# Fitting a nanobody to a nucleotidyl transferase domain

A surface that mixes hydrophobic side chains with charged ones poses a chemical problem: a binder must cover the former without stranding the latter away from water or a partner. Here that surface belonged to a polymerase nucleotidyl transferase domain-containing protein from Thermoproteota.

Target: MEIIKRRKRELRKRVELARGFLQSIYGYLSPMTAIIIGSTARGDFNQWSDIDLVIISDRFPENPIDRFRMVELKILPGIEPIPLRTADLMRLVEKKAPVLEDMVEGIFLVDDLGIRRVLLDRTKKRILDQNSRQ

Starting nanobody: QVQLQESGGGLVQAGGSLRLSCAASAADVRFAYMGWYRQAPGKERAAAAAAGRGGYTPAADSVKGRFTISRDNAKNTVYLQMNSLKPEDTAVYYCAAVAIRGAFIEYWGQGTQVTVSS

Backbone model:
Amino acid sequence: MEIIKRRKRELRKRVELARGFLQSIYGYLSPMTAIIIGSTARGDFNQWSDIDLVIISDRFPENPIDRFRMVELKILPGIEPIPLRTADLMRLVEKKAPVLEDMVEGIFLVDDLGIRRVLLDRTKKRILDQNSRQ
Amino acid sequence: QVQLQESGGGLVQAGGSLRLSCAASAADVRFAYMGWYRQAPGKERAAAAAAGRGGYTPAADSVKGRFTISRDNAKNTVYLQMNSLKPEDTAVYYCAAVAIRGAFIEYWGQGTQVTVSS
Repeated sequence: MEIIKRRKRELRKRVELARGFLQSIYGYLSPMTAIIIGSTARGDFNQWSDIDLVIISDRFPENPIDRFRMVELKILPGIEPIPLRTADLMRLVEKKAPVLEDMVEGIFLVDDLGIRRVLLDRTKKRILDQNSRQ
Repeated sequence: QVQLQESGGGLVQAGGSLRLSCAASAADVRFAYMGWYRQAPGKERAAAAAAGRGGYTPAADSVKGRFTISRDNAKNTVYLQMNSLKPEDTAVYYCAAVAIRGAFIEYWGQGTQVTVSS
């Protein structure tokens, strides 16, 4: 009981930290999709774990370092942004990257781009393809 | 102080291969990004290949299928395997890394020359 309440409170604090960061960048990166993934989303984080935050926006430049420069003044301690353009996401889909399952199971904070539905549809297709091969 | 040290550059004939390495001097620094940029004479420095934690960052279209990036997080080292090299790959290759824990800090290596002869 007390352990569950403590874990829920700790998760809420992490989600609110991520929301504060997103609020500071939303105006110049919208439309966007933002997803908490990793240990925070799974609930197996500890106090030293970063919050892995996927941010998908075509307002990001193609140059990877410039993406970090766009948010550098807003980065809060404990947030690790993963800045993607939609083309990067599509490459991950083509490669069937394991991170896609992390995103499907992640905590969606903003989804202007409708990415949750896109990922769910492709996950269902992959499961159906595996079943049809048997 | 974190320093990035590149190695593995040199002269190679077209069609050949090179493997670049970049090691960070501080093994306990966590980088959100490690990657390779290149700069040909008279050109702007441009991203050549990149690895974030978990491999989420893009590679340039011009090198897809020929360059493979890999990252050893335990050693804070990134590798660039360059195959099927072309004269237009001739450039200074720079290792770059970004740390964001607490503050945004970008690190750059001194560069290593890659020359591809026809």

All structures and binding changes were computed by a model, not measured. Numbering ran sequentially along each chain, without an antibody scheme. Each round modified the template, the best design so far.

## CDR2 and the hydrophobic patch

In round 1, the predicted verdict on G54Y, Y56F and P58Y was improved binding. Where glycine had made no steady contact, the binder's Y54 lay against target I37, I82 and V99 and hydrogen-bonded to D52. Position 56 extended its reach from target I82 to L84, L92 and V99, while position 58 kept P64 and left D88. Greater hydrophobic burial probably helped, though no replacement was tested alone. All three entered the template.

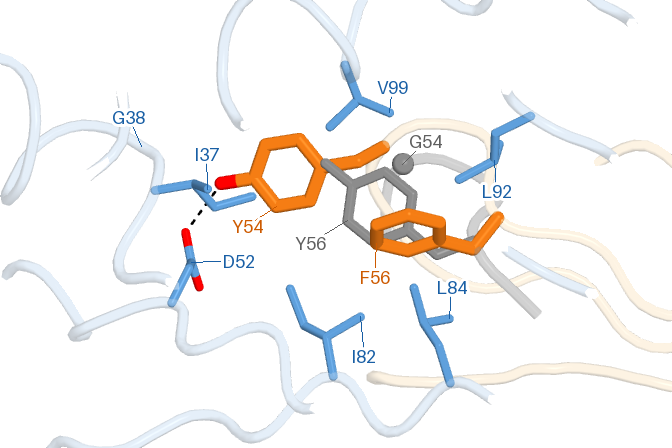
Y56F and G54Y, old side chains gray and new ones orange, near target I37, D52, I82, L84, L92 and V99 in blue. Dashes in these pictures mark polar contacts in a single prediction; only those that persist from model to model count as bonds in the text.

## The acidic edge

Given I100R in round 2, the model expected essentially unaltered binding. Arginine exchanged packing against target F68, I75 and P81 for hydrogen bonds to the L76 and I79 backbone, apparently an even trade. The template stood.

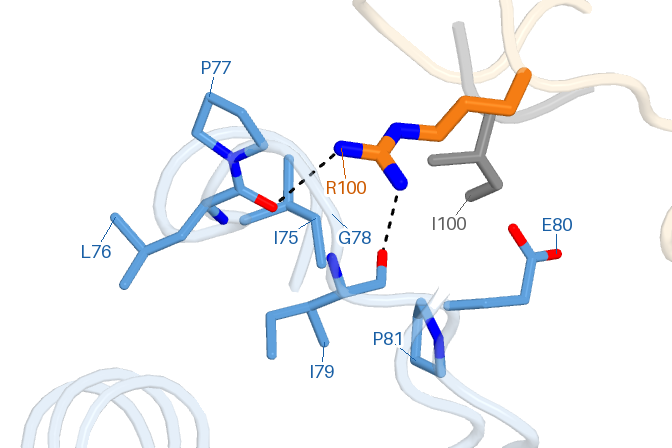
I100R near target I75, L76, I79 and P81.

In round 3, R30S was predicted to be unfavorable and was dropped. Serine lost arginine's salt bridges to target D50 and E80, and the binder's R53 lost its bridge to D52. This acidic cluster seemed to suit a long, positive side chain.

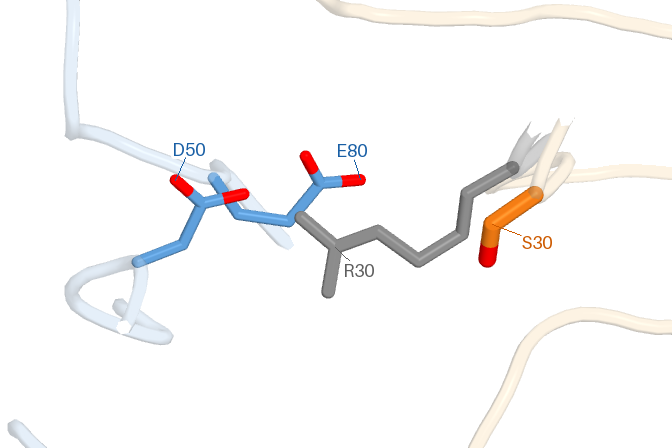
R30S near target D50 and E80.

## The helix and its surroundings

The computed verdict on R30D, F104M and E106G in round 4 was greatly reduced binding, so the template stayed. The variant could not be placed reliably. Plausible costs were removing the partners of target D50, E80 and R69 and bringing aspartate toward an acidic surface.

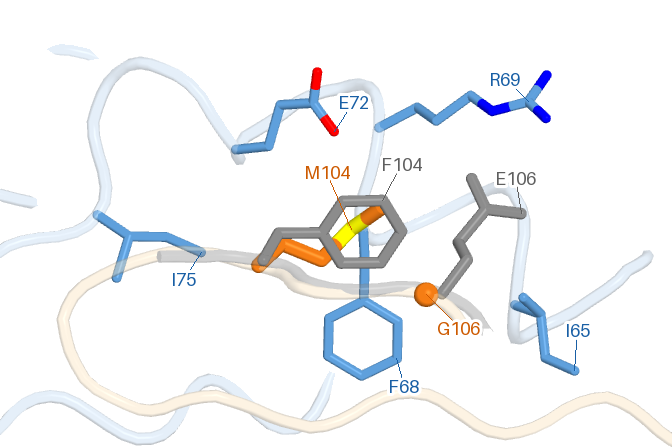
F104M and E106G near target I65, F68, R69 and E72.

Given A32D, Y54S and E106Y in round 5, the model expected sharply diminished binding, and none was kept. The binding geometry was again uncertain. In the template, these positions had touched target F68, covered I37 and I82, and paired with R69, respectively, so any of them could have mattered.

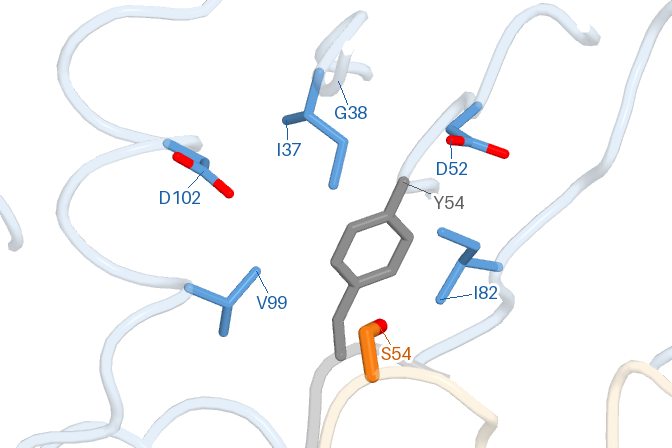
Y54S, laid onto the earlier design's pose, near target I37, D52, I82 and V99.

In round 6, Y58K with F104V was predicted to be neutral and was not adopted. Lysine traded contact with target P64 for a salt bridge to E62, perhaps offset by the positive R67 and R91 nearby. Valine still reached target F68 and E72, though not R69.

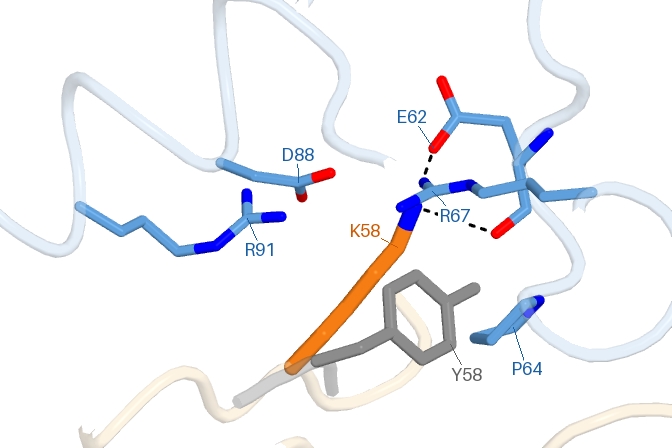
Y58K near target E62, P64, R67 and R91.

## Side-chain size and charge in the loops

The modelled verdict on A50S and F56V in round 7 was roughly unchanged binding, leaving the template in place. Binder position 50 only grazed target P64 either way. Valine retained target L84 but lost I82, L92 and V99, and the contacts did not explain why that cost so little.

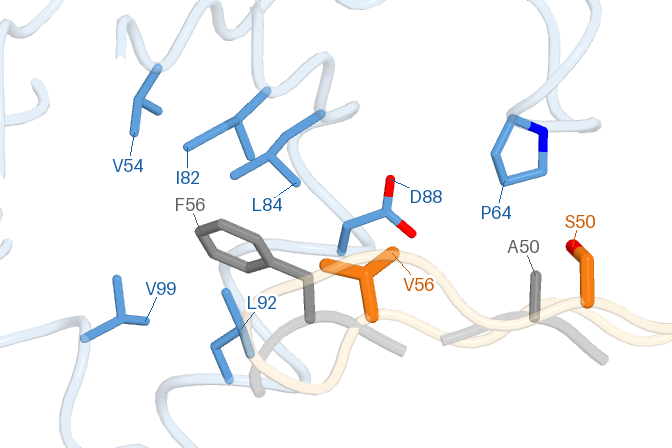
F56V and A50S near target P64, I82, L84, L92 and V99.

Given F56W and A97I in round 8, the model expected diminished binding, and both were discarded. Tryptophan kept target L84 but left I82, L92 and V99 for P64 and a hydrogen bond to D88, suggesting a poor fit for the larger ring. Binder position 97 made no steady contact before or after, while the binder's R30 lost its salt bridges.

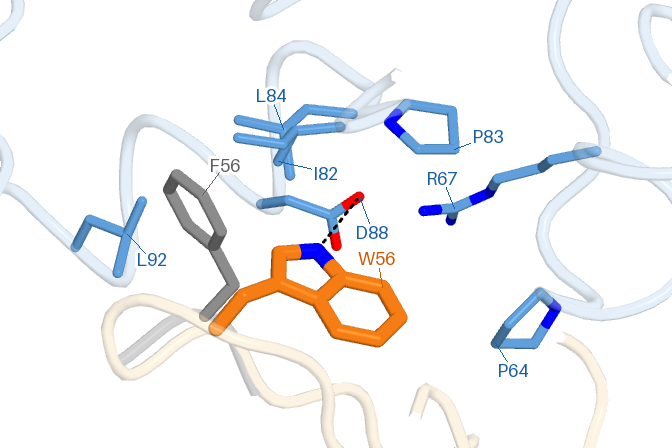
F56W near target P64, I82, L84, D88 and L92.

In round 9, R53L with E106G was computed to be unfavorable and was set aside. Leucine only brushed target E80, where arginine had paired with both D52 and E80. Glycine gave up target I65 and the salt bridge to R69. Lost charge pairing at either site was a likely cause.

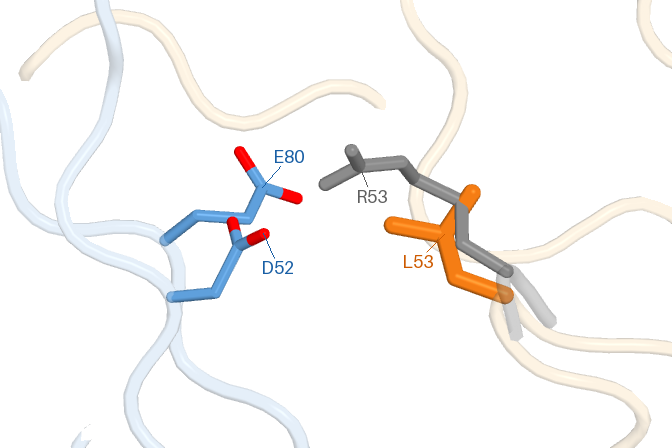
R53L near target D52 and E80.

The predicted verdict on A96G, V98L and F104R in round 10 was much weaker binding, and the template held. No dependable complex emerged. Leucine may have crowded target I65 and F68, where valine had fitted, or arginine may have been repelled by R69. The binder's A96 had only skimmed I65.

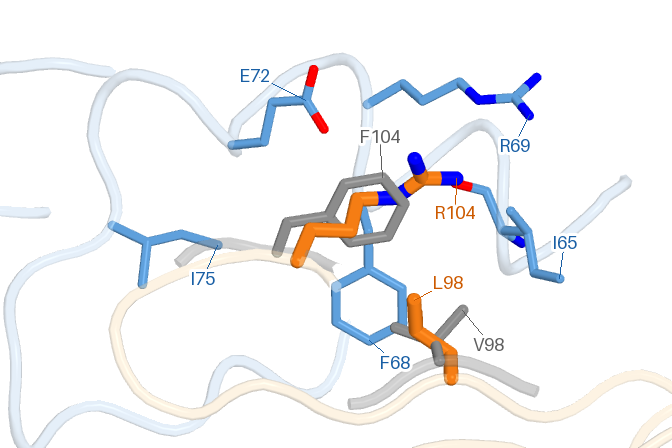
F104R and V98L near target I65, F68, R69 and E72.

Given G55Y in round 11, the model expected about the same binding, so glycine stayed. Tyrosine replaced glancing contact with target L92 and K95 by resting on P98, showing that an added contact need not bring a predicted gain.

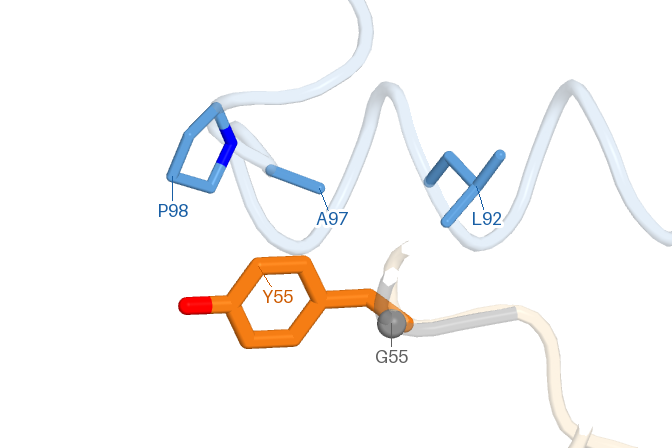
G55Y near target L92, A97 and P98.

## Around target F68 and the neighboring strand

In round 12, Y33L with F104M was predicted to be strongly favorable, and both joined the template. Leucine kept target P64 and F68 and added I65, while methionine met the same F68, R69 and E72 as phenylalanine. Aliphatic chains may have fitted this helix better than rigid rings. The credit could not be divided, and F104M had also been part of round 4's poorly rated combination.

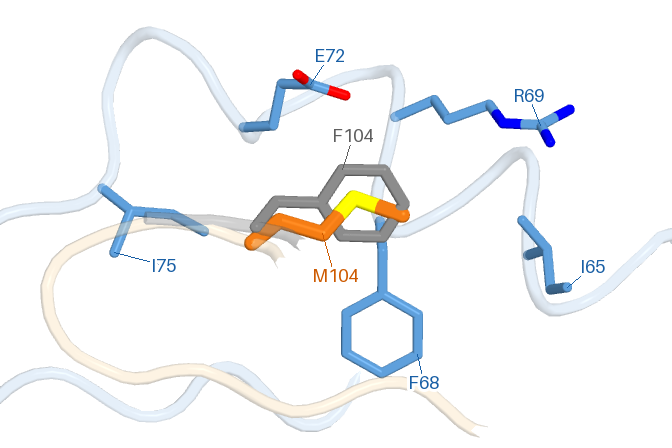
F104M near target F68, R69 and E72.

The computed verdict on G52F in round 13 was improved binding, and it was carried forward. Glycine had held no steady contact, whereas phenylalanine touched target F68, I82, P83 and L84. The binder's F56 also gained target V54, I82 and L92. This lone replacement probably filled a gap between helix and strand.

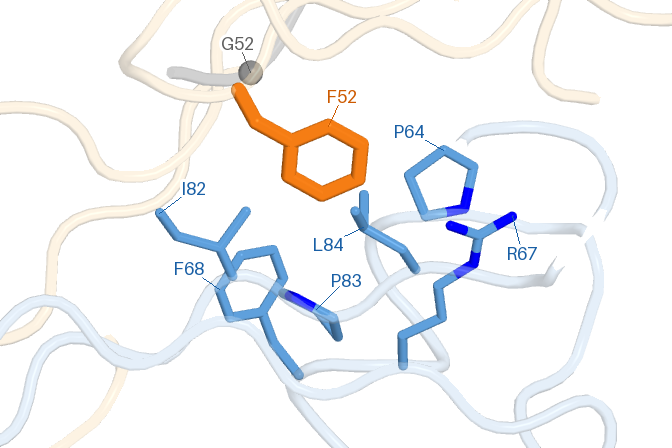
G52F near target F68, I82, P83 and L84.

Given F52W, Y54I and F56L in round 14, the model expected diminished binding, and none was retained. Tryptophan reached target P64 but lost F68, P83 and L84. Isoleucine kept only target I82, forfeiting the D52 hydrogen bond, and leucine held only L84 and L92. Together they seemed to cover the patch less fully.

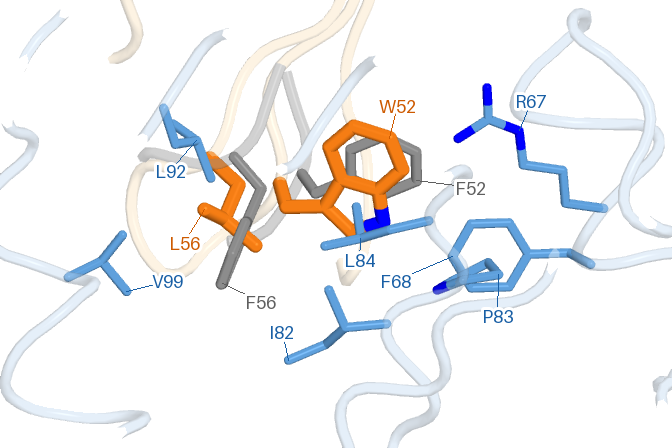
F56L and F52W near target F68, I82, L84 and L92.

In round 15, I100V was neutral for predicted binding, and isoleucine remained. The shorter chain kept target I75 and exchanged E80 for F68, consistent with the tolerance seen in round 2.

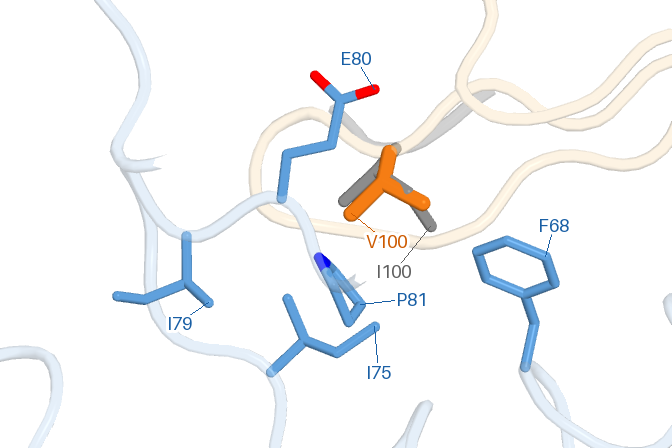
I100V near target F68, I75 and E80.

The modelled verdict on F56Y and Y58R in round 16 was greatly reduced binding, and both were rejected. Tyrosine hydrogen-bonded to target D88 but lost V54, I82, V99 and M103. Arginine left target P64 and bridged E62 and D88, close to the positive R67. The binder's F52 also lost target I82 and L84. The new polar bonds apparently did not repay the lost packing.

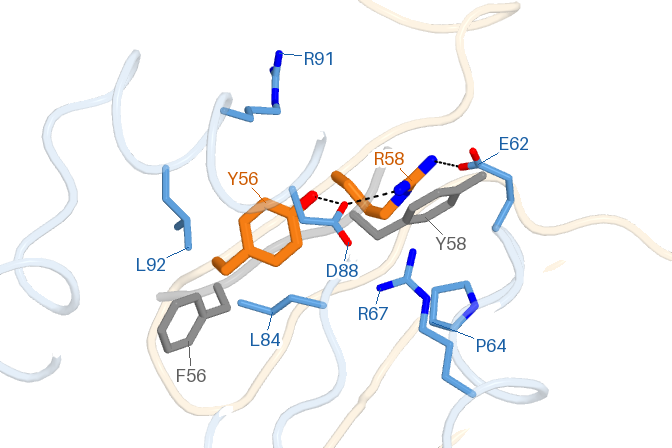
F56Y and Y58R near target E62, R67, L84, D88 and L92.

Given R30Q, F52W and F56D in round 17, the model expected far weaker binding, and the template was kept. Aspartate paired with target K95 but sat near the negative D88 and lost most of phenylalanine's hydrophobic contacts, a plausible cost. Tryptophan shifted from target I82 and L84 toward P64 and R67. Glutamine made no lasting contact, though the binder's R30 had by then only grazed target D50.

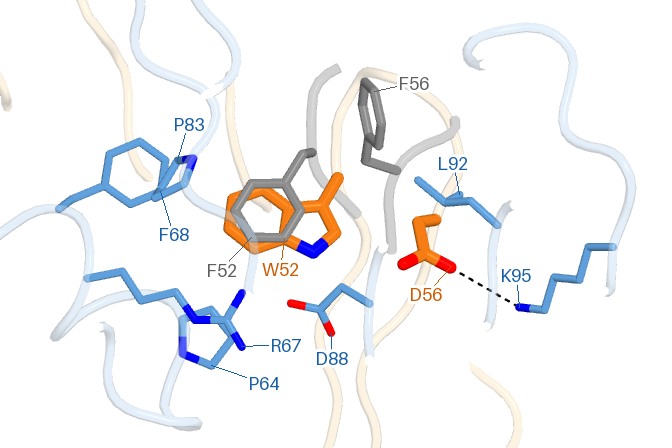
F56D and F52W near target F68, P83, D88, L92 and K95.

## The whole interface

The best design came from round 13 and carried Y33L, G52F, G54Y, Y56F, P58Y and F104M. It was predicted to bind far better than the start, with a confidently modelled interface.

Final nanobody: QVQLQESGGGLVQAGGSLRLSCAASAADVRFALMGWYRQAPGKERAAAAAAFRYGFTYAADSVKGRFTISRDNAKNTVYLQMNSLKPEDTAVYYCAAVAIRGAMIEYWGQGTQVTVSS

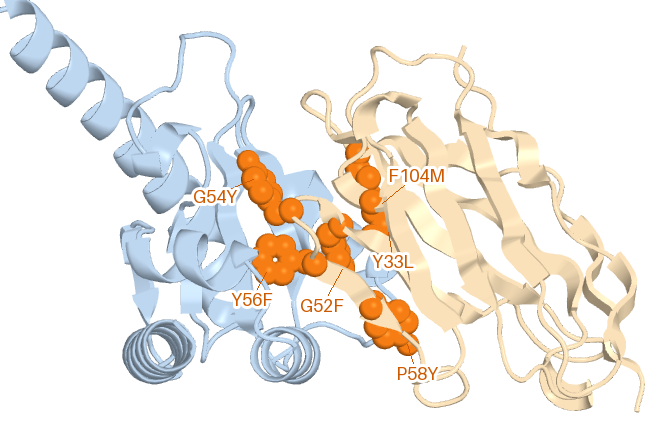
The final complex, with the target pale blue, the binder pale orange and side chains that differ from the start as orange spheres.

The predictions favored an aromatic CDR2, with the binder's F52 between helix and strand, Y54 hydrogen-bonded to target D52, and F56 on the patch around target I82 and L92. Against the target helix bearing I65 and F68, they favored aliphatic L33 and M104 as a pair, alongside the binder's unchanged Y37, V98 and W108. At the edges, they favored keeping the binder's positive R53 near target D52 and negative E106 near R69, although these were never tested singly. The binder's R30 mattered early, but its salt bridges later faded.

Binder positions 55 and 100 tolerated the replacements tried, and position 56 accepted valine in an earlier template. The designs to avoid, by these predictions, were those that stripped the edge charges, put tryptophan at 52 or 56, or made 56 polar, with the caution that most such replacements were judged only in combination.